Interviewer: The target is a nuclear transport factor 2 family protein from Streptomycetaceae, possibly just one domain of it: MADQSLGAADRLDIIDTCRRMARCVDDRRWRELGELVAEEIELDYSDVSGRTPVRYTRAEYTKHSAALLANEPVTQHQVASHIVEGSGDRARCISQFQATHVLPGTNGDPVWALGGQYDMGLIKTDGRWQIRSIRATRRWTTGNWQVVVAGRTPVAATTGG

The starting design is a 64-residue minibinder: GVKVIVDKSSSPEEQLERLGEVLYFGPLTRKEFEEIYEQLYKANKKVADKFKKIIEENGLLEDD

A model of the two together, with the target as the first chain:
């Protein structure tokens, strides 16, 4: 490990920020989620989804996150084994995660989950550490993929559908 | 572009299971849908057609 200029307080703040991101999603605390991310955030979930990385503004990111969960599945992220690297106002936090999704009423098993690694980039702005990038790698998935289909299906139009 | 890995030795159901990951971040753009459909069609027409039906019937194609 190279010499790091990050002190103990910075390391704790970085880890706390990364933990809070997952909890905000599970608890639907969208305003607080926005406070944890930089003005722009890059999401690279290509290893999970096969889709190209996306760059969002803070507002776009929180709006998108809320839309993904509009069907109100139960979600539970467990994130652990954090390793922090960095110096000055930039840091990287690598962690292991498991994210479980439960959507009652799904045809078949109502549970779908995946596990893998987060590689988060952070920047310190005005005394606060904020997430500016997330790269996720998938190690496993389990359960009923139809949970994802049902969970991501847009809410039906109000015209009597 | 979008990369969908299809294992020819897998059953159609197993091939479809991985498509849940594709939708992890929500509805597809039309371009993404066309790229995925084309890749699936070349590998297994039945899987591609079922995928298309799922996307269309559930409104999982983004509005422009």
């Amino acid at each position: 490990m190279a010499d790091q200029s990050l002190g103990a307080a910075d390391r704790l703040d970085i880890i706390d920020t990364c933990r809070r991101m997952a909890r905000c999603v599970d608890d639907r605390r969208w305003r607080e989620l926005g406070e944890l991310v930089a003005e722009e955030i890059e999401l690279d979930y290509s290893d999970v989804s096969g889709r190209t990385p996306v760059r969002y503004t803070r507002a776009e990111y929180t709006k998108h996150s809320a839309a993904l969960l509009a069907n109100e599945p139960v979600t539970q992220h467990q994130v652990a084994s954090h390793i922090v690297e960095g110096s000055g106002d930039r840091a990287r936090c690598i962690s292991q995660f498991q994210a479980t999704h439960v959507l009652p009423g799904t045809n078949g098993d109502p549970v779908w989950a995946l596990g893998g690694q987060y590689d988060m980039g952070l920047i310190k702005t005005d005394g606060r550490w904020q997430i500016r990038s997330i790269r996720a790698t998938r190690r496993w998935t389990t359960g009923n993929w139809q949970v994802v289909v049902a969970g991501r299906t847009p809410v039906a139009a109000t015209t009597g559908g | 572009g979008v990369k969908v890995i299809v294992d020819k030795s897998s059953s159609p159901e197993e091939q479809l299971e991985r498509l849940g990951e594709v939708l992890y971040f929500g509805p597809l753009t039309r371009k993404e849908f066309e790229e995925i459909y084309e890749q699936l069609y070349k590998a297994n027409k039945k899987v591609a057609d079922k995928f298309k039906k799922i996307i269309e019937e559930n409104g999982l194609l983004e509005d422009d």

Where do they meet?

Designer: The binder's first helix lies against the target's Val48, Trp112, Arg138 and Trp145. The following loop reaches target Tyr45, Arg51 and His64, and the second helix also meets Arg51. The third helix and tail sit by target Val149 and Arg152. All structures and effects here are computed rather than measured, with each effect drawn from comparing predicted interfaces.

Interviewer: What does the first trial, L60E, do?

Designer: Predicted affinity decreases sharply. Leu60, in the binder's tail, rests against target Arg152, and with glutamate there the model cannot place the binder reliably. Glutamate could in principle pair with arginine, so this suggests that nonpolar contact matters more here.

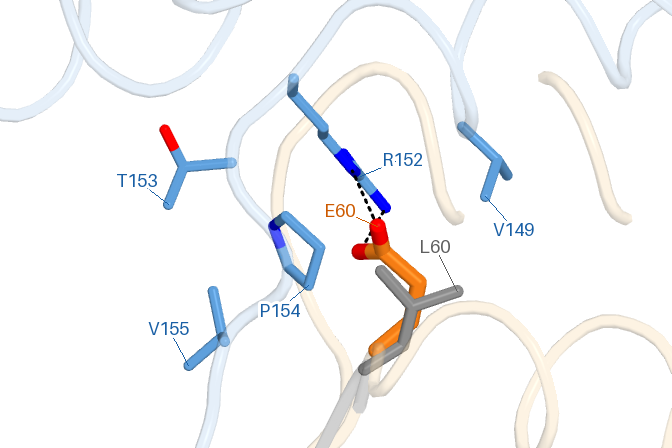
L60E near target Arg152, with the old side chain gray, the new one orange and target residues blue. Each close-up shows one of several predicted models, with close polar atoms joined by dashes; the discussion ignores those that don't recur across predictions.

Interviewer: And F25N with E32R?

Designer: The predicted effect is strongly negative. The binder's loop residue Phe25 lies against target Leu43 and Tyr45, while Glu32, in its second helix, forms a salt bridge with target Arg51. The edited binder has no dependable placement. Lost hydrophobic surface or repulsion between arginines could be responsible.

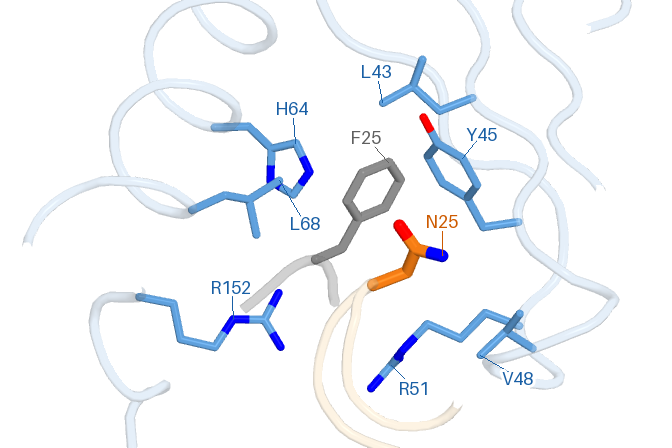
F25N among target Leu43, Tyr45 and His64.

Interviewer: What about Y24Q with L28W?

Designer: That design is far less likely to bind, by the model. Binder Tyr24, in the first helix, nestles among target Tyr45, Val48, His101, Trp112 and Leu114, and binder Leu28 leans from the loop onto target Arg51. No convincing complex emerges afterward, so neither edit can be singled out.

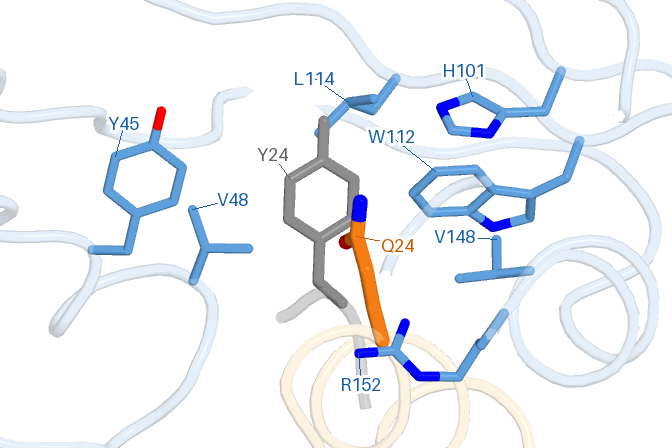
Y24Q among target Tyr45, His101 and Trp112.

Interviewer: How do E21F and G59I fare?

Designer: They are expected to reduce affinity greatly. Glu21, in the binder's first helix, forms a salt bridge with target Arg138. Phenylalanine cannot, and lies against target Val48, Ser49 and Trp112. In the tail, Gly59 grazes target Pro154, while isoleucine finds no lasting partner. The binder shifts, and its Tyr24 loses several contacts.

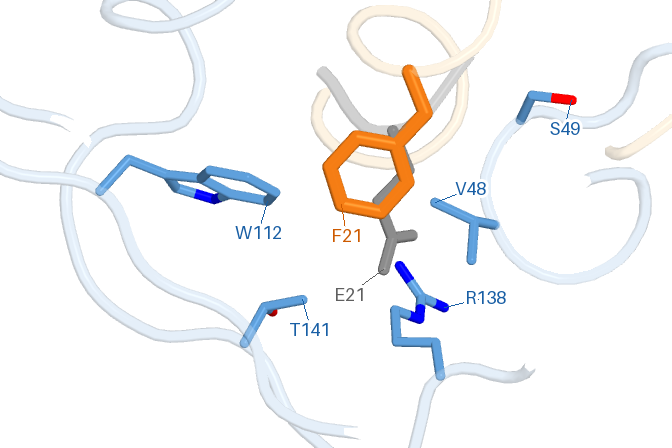
E21F near target Val48, Trp112 and Arg138.

Interviewer: What happens with E17K?

Designer: Predicted affinity increases, so E17K is carried forward in the best design so far. Both side chains reach from the first helix to target Trp145. Elsewhere, binder Arg18 gains a hydrogen bond to the backbone of target Val48, and binder Phe25 settles against target His64. A positive charge may suit tryptophan's electron-rich ring better than a negative one.

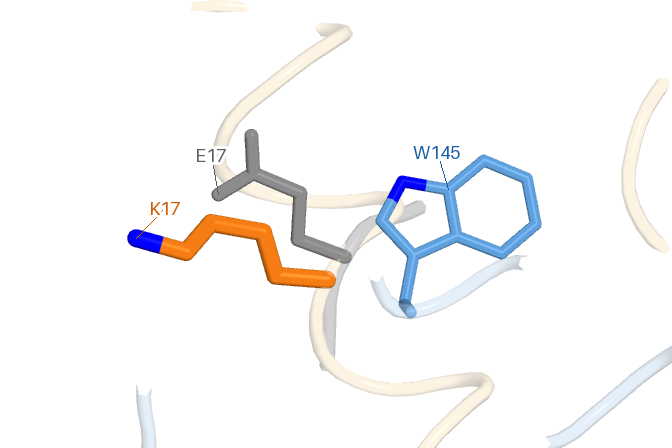
E17K beside target Trp145.

Interviewer: From there, what do K17R and E21L do?

Designer: They are predicted to be highly deleterious. Arginine keeps the contact with target Trp145. Leucine still touches target Arg138 and Thr141, but loses glutamate's salt bridge and hydrogen bond to them, a plausible cause. Binder Arg18 also loses its new hydrogen bond.

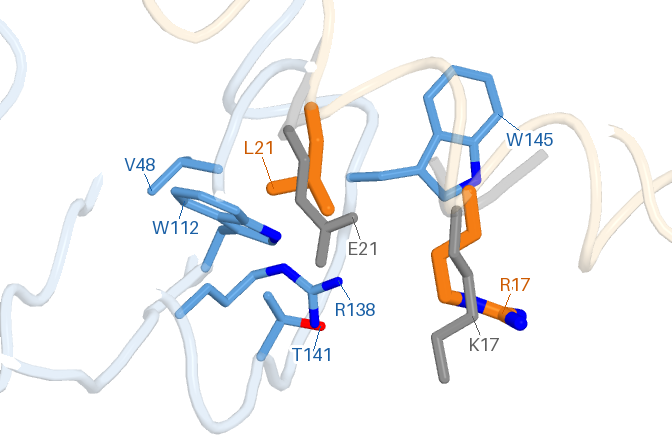
E21L and K17R near target Arg138, Thr141 and Trp145.

Interviewer: And L16M with K17H?

Designer: The predicted effect is negative. In the first helix, methionine preserves leucine's contact with target Trp145, but histidine leaves that ring for target Thr141 and Thr142, hydrogen bonding to the former. Binder Glu21 also loses touch with target Val48. The new bond apparently does not compensate.

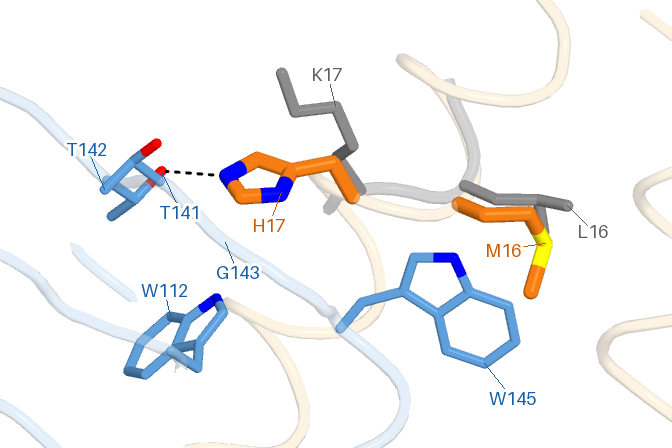
K17H and L16M near target Thr141, Thr142 and Trp145.

Interviewer: What comes of Y24R with F25L?

Designer: Predicted affinity decreases steeply. Both original rings touch target Tyr45, and without them the binder's position becomes uncertain. Putting a charge among largely nonpolar residues may be costly, though the smaller leucine could contribute too.

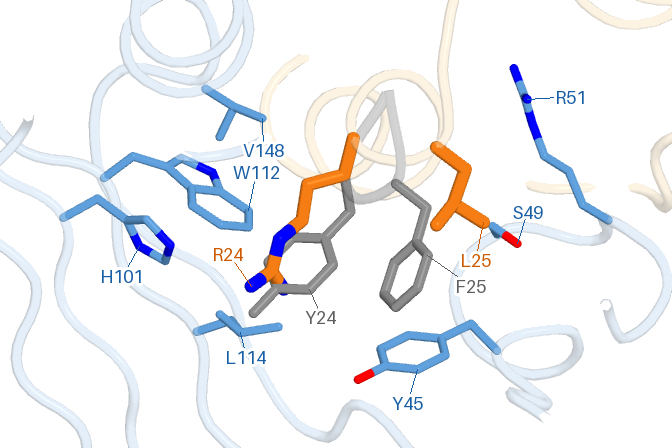
Y24R and F25L near target Tyr45, Trp112 and Leu114.

Interviewer: How about K17Q with E21D?

Designer: The pair is expected to reduce affinity. Glutamine stays against target Trp145 but carries no charge. Aspartate retains the salt bridge to target Arg138 and the hydrogen bond to Thr141, yet fits less closely against both, and binder Arg18 loses its hydrogen bond. Either the missing charge or the shorter reach could matter.

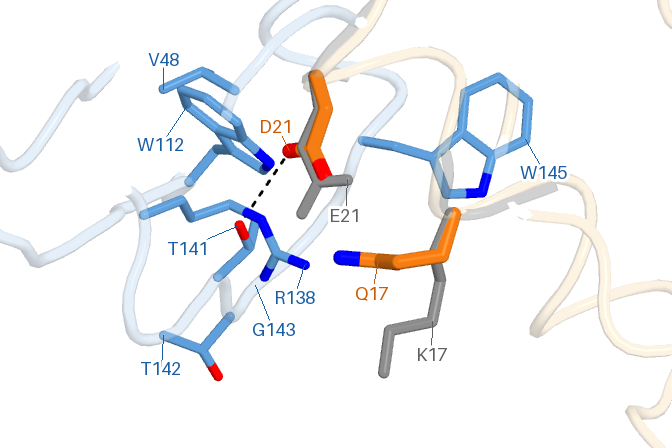
E21D and K17Q near target Arg138, Thr141 and Trp145.

Interviewer: What does the trial of G20T and N58D show?

Designer: The predicted effect is strongly negative. Gly20, in the binder's first helix, only brushes the target, whereas threonine presses against target Trp145 and Val149. Binder Leu16 and Leu19 lose contact with that tryptophan, suggesting that the added bulk displaces the helix. In the third helix, aspartate meets target Val149, which asparagine only skims, and may share the blame.

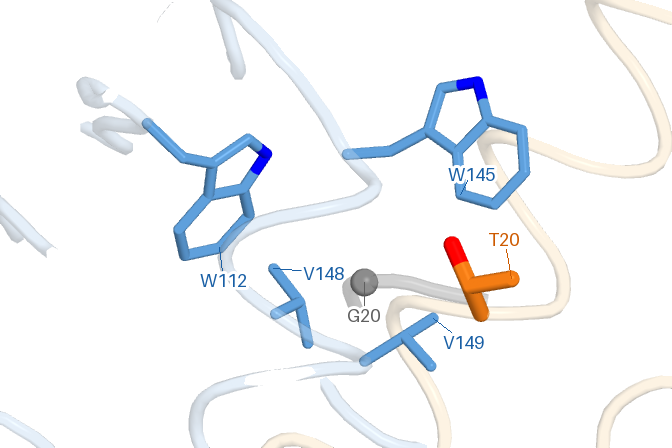
G20T near target Trp145 and Val149.

Interviewer: And V22I with F25M?

Designer: These are expected to enhance affinity, and both join E17K in the best design so far. Isoleucine, in the first helix, keeps valine's backbone hydrogen bond to target Arg51. Methionine retains target Tyr45 but gives up Leu43 and His64, while binder Tyr24 regains contact with target Val48. A flexible hydrophobic side chain may let the loop settle, or isoleucine may suit the helix better, but the contacts do not clearly explain the gain.

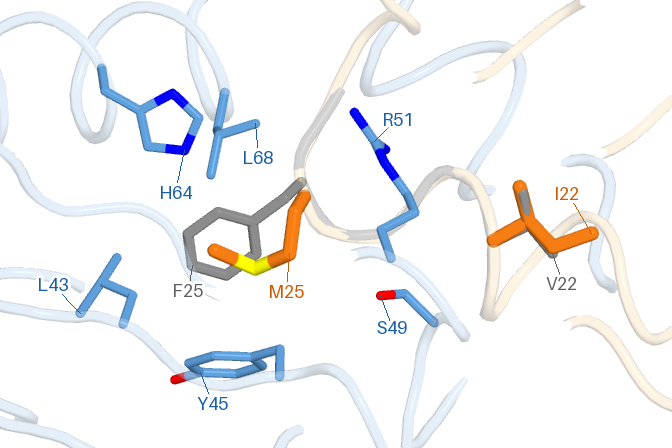
F25M and V22I near target Tyr45, Arg51 and His64.

Interviewer: What do G20I and Y24T do to that design?

Designer: It becomes much less likely to bind, by the model. Isoleucine pushes against target Trp145, Val148 and Val149, and binder Leu16 and Leu19 again lose the tryptophan. Threonine keeps only the contact with target Trp112 and the backbone hydrogen bond to Arg152. Crowding at binder position 20 is again plausible, though not isolated.

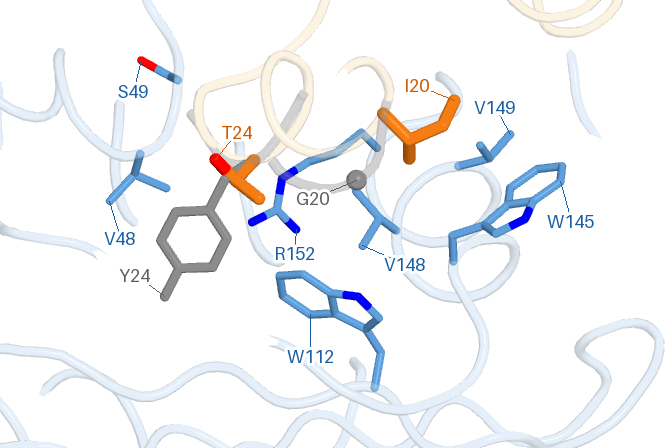
Y24T and G20I near target Trp112, Trp145 and Val149.

Interviewer: What about K3N with L28W?

Designer: Predicted affinity decreases greatly. Near the binder's N-terminus, asparagine keeps lysine's backbone hydrogen bond with target Gly50, and tryptophan, like leucine, lies against target Arg51. Farther off, binder Gly1 gains bonds to target Thr52, but binder Leu16 and Leu19 leave target Trp145. The cost may lie in that rearrangement.

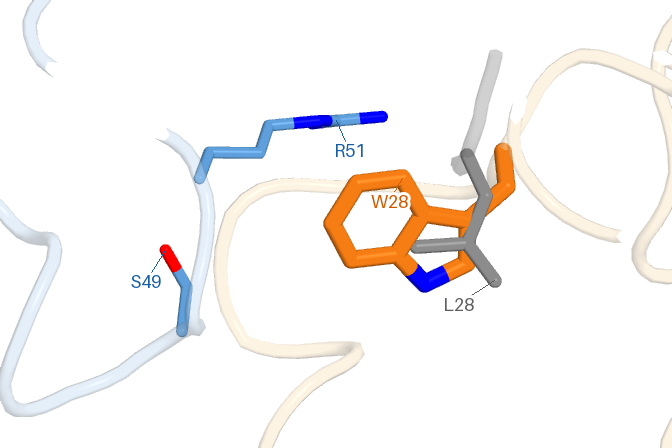
L28W beside target Ser49 and Arg51.

Interviewer: How do E32R and N58E fare?

Designer: They are predicted to be severely deleterious, and the model finds no trustworthy arrangement. Binder Asn58 has only glancing contacts to lose, whereas Glu32 pairs with target Arg51. Reversing that charge is the likelier cause, although it again comes with another edit.

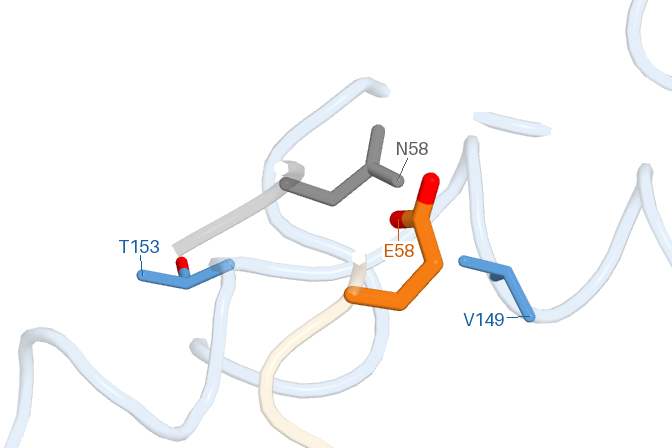
N58E near target Val149 and Thr153.

Interviewer: And L16R with L60F?

Designer: They are expected to reduce affinity substantially. Arginine still touches target Trp145, and phenylalanine keeps target Arg152 while adding Val149. However, binder Lys17 moves from target Trp145 to Thr141, perhaps repelled by its newly positive neighbor, and binder Tyr24 loses target Val48.

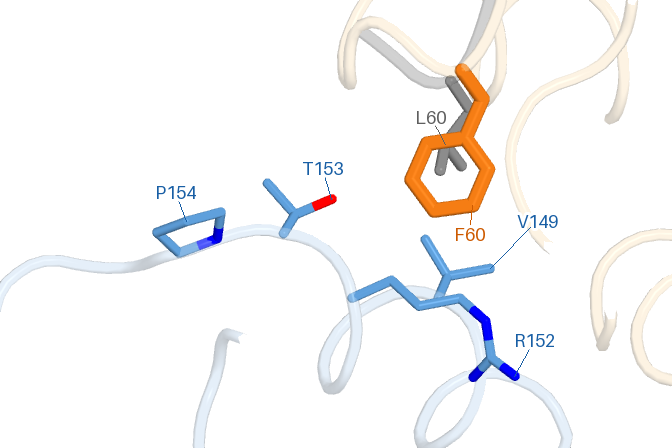
L60F near target Val149 and Arg152.

Interviewer: What does K17M do?

Designer: Predicted affinity decreases. Methionine lies against target Trp145 as lysine does, but binder Arg18 loses its hydrogen bond to target Val48. This single edit suggests that lysine supplies more than a long nonpolar stem.

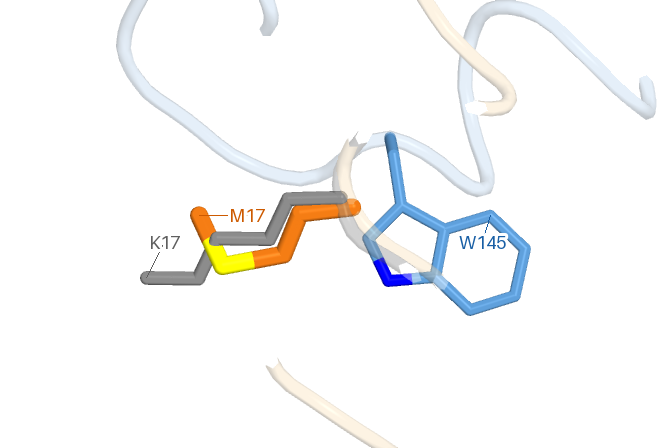
K17M beside target Trp145.

Interviewer: What happens with Y24V?

Designer: It is predicted to be roughly neutral, and tyrosine stays. Valine keeps the contact with target Trp112 and the backbone hydrogen bond to Arg152, while losing Tyr45, Val48, His101 and Leu114. The ring therefore seems less important than its contacts imply.

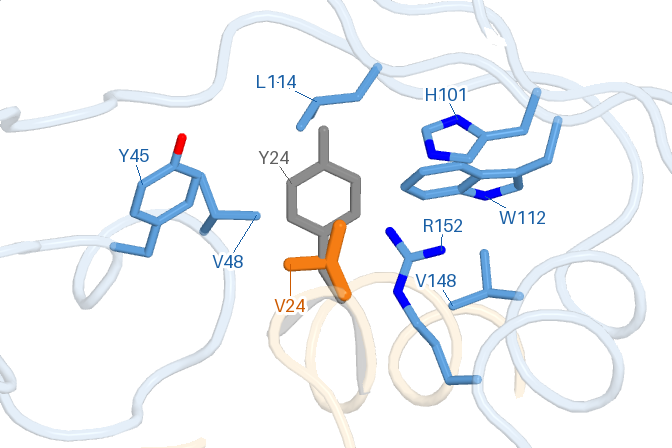
Y24V among target Tyr45, Trp112 and Arg152.

Interviewer: Which design is best overall?

Designer: The one carrying E17K, V22I and F25M, which is far more likely to bind than the start, by the model, and has a confidently predicted interface: GVKVIVDKSSSPEEQLKRLGEILYMGPLTRKEFEEIYEQLYKANKKVADKFKKIIEENGLLEDD

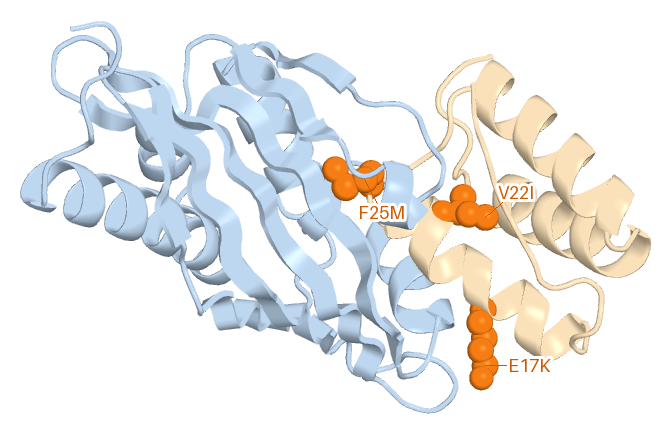
The final complex, with the target pale blue, the binder pale orange and the E17K, V22I and F25M side chains as orange spheres.

Interviewer: So what does this target want from a binder?

Designer: The predictions favor a first helix that holds Leu16, Lys17 and Leu19 against target Trp145, with a tiny Gly20 alongside. They favor acidic partners for the target's arginines: binder Glu21 for Arg138 and Glu32 for Arg51. Hydrophobic side chains suit the binder's Ile22 and Met25, favored as a pair, along with Leu28 and Leu60. Its position 24 accepts tyrosine or valine, both touching target Trp112 and keeping a backbone bond to Arg152.

Single edits argue against glutamate at binder position 60, and against glutamate or methionine at 17. With less certainty, paired edits argue against added bulk at 20 or 28, replacing Glu21, arginine at 16 or 32, and glutamine, arginine or threonine at 24 or asparagine at 25.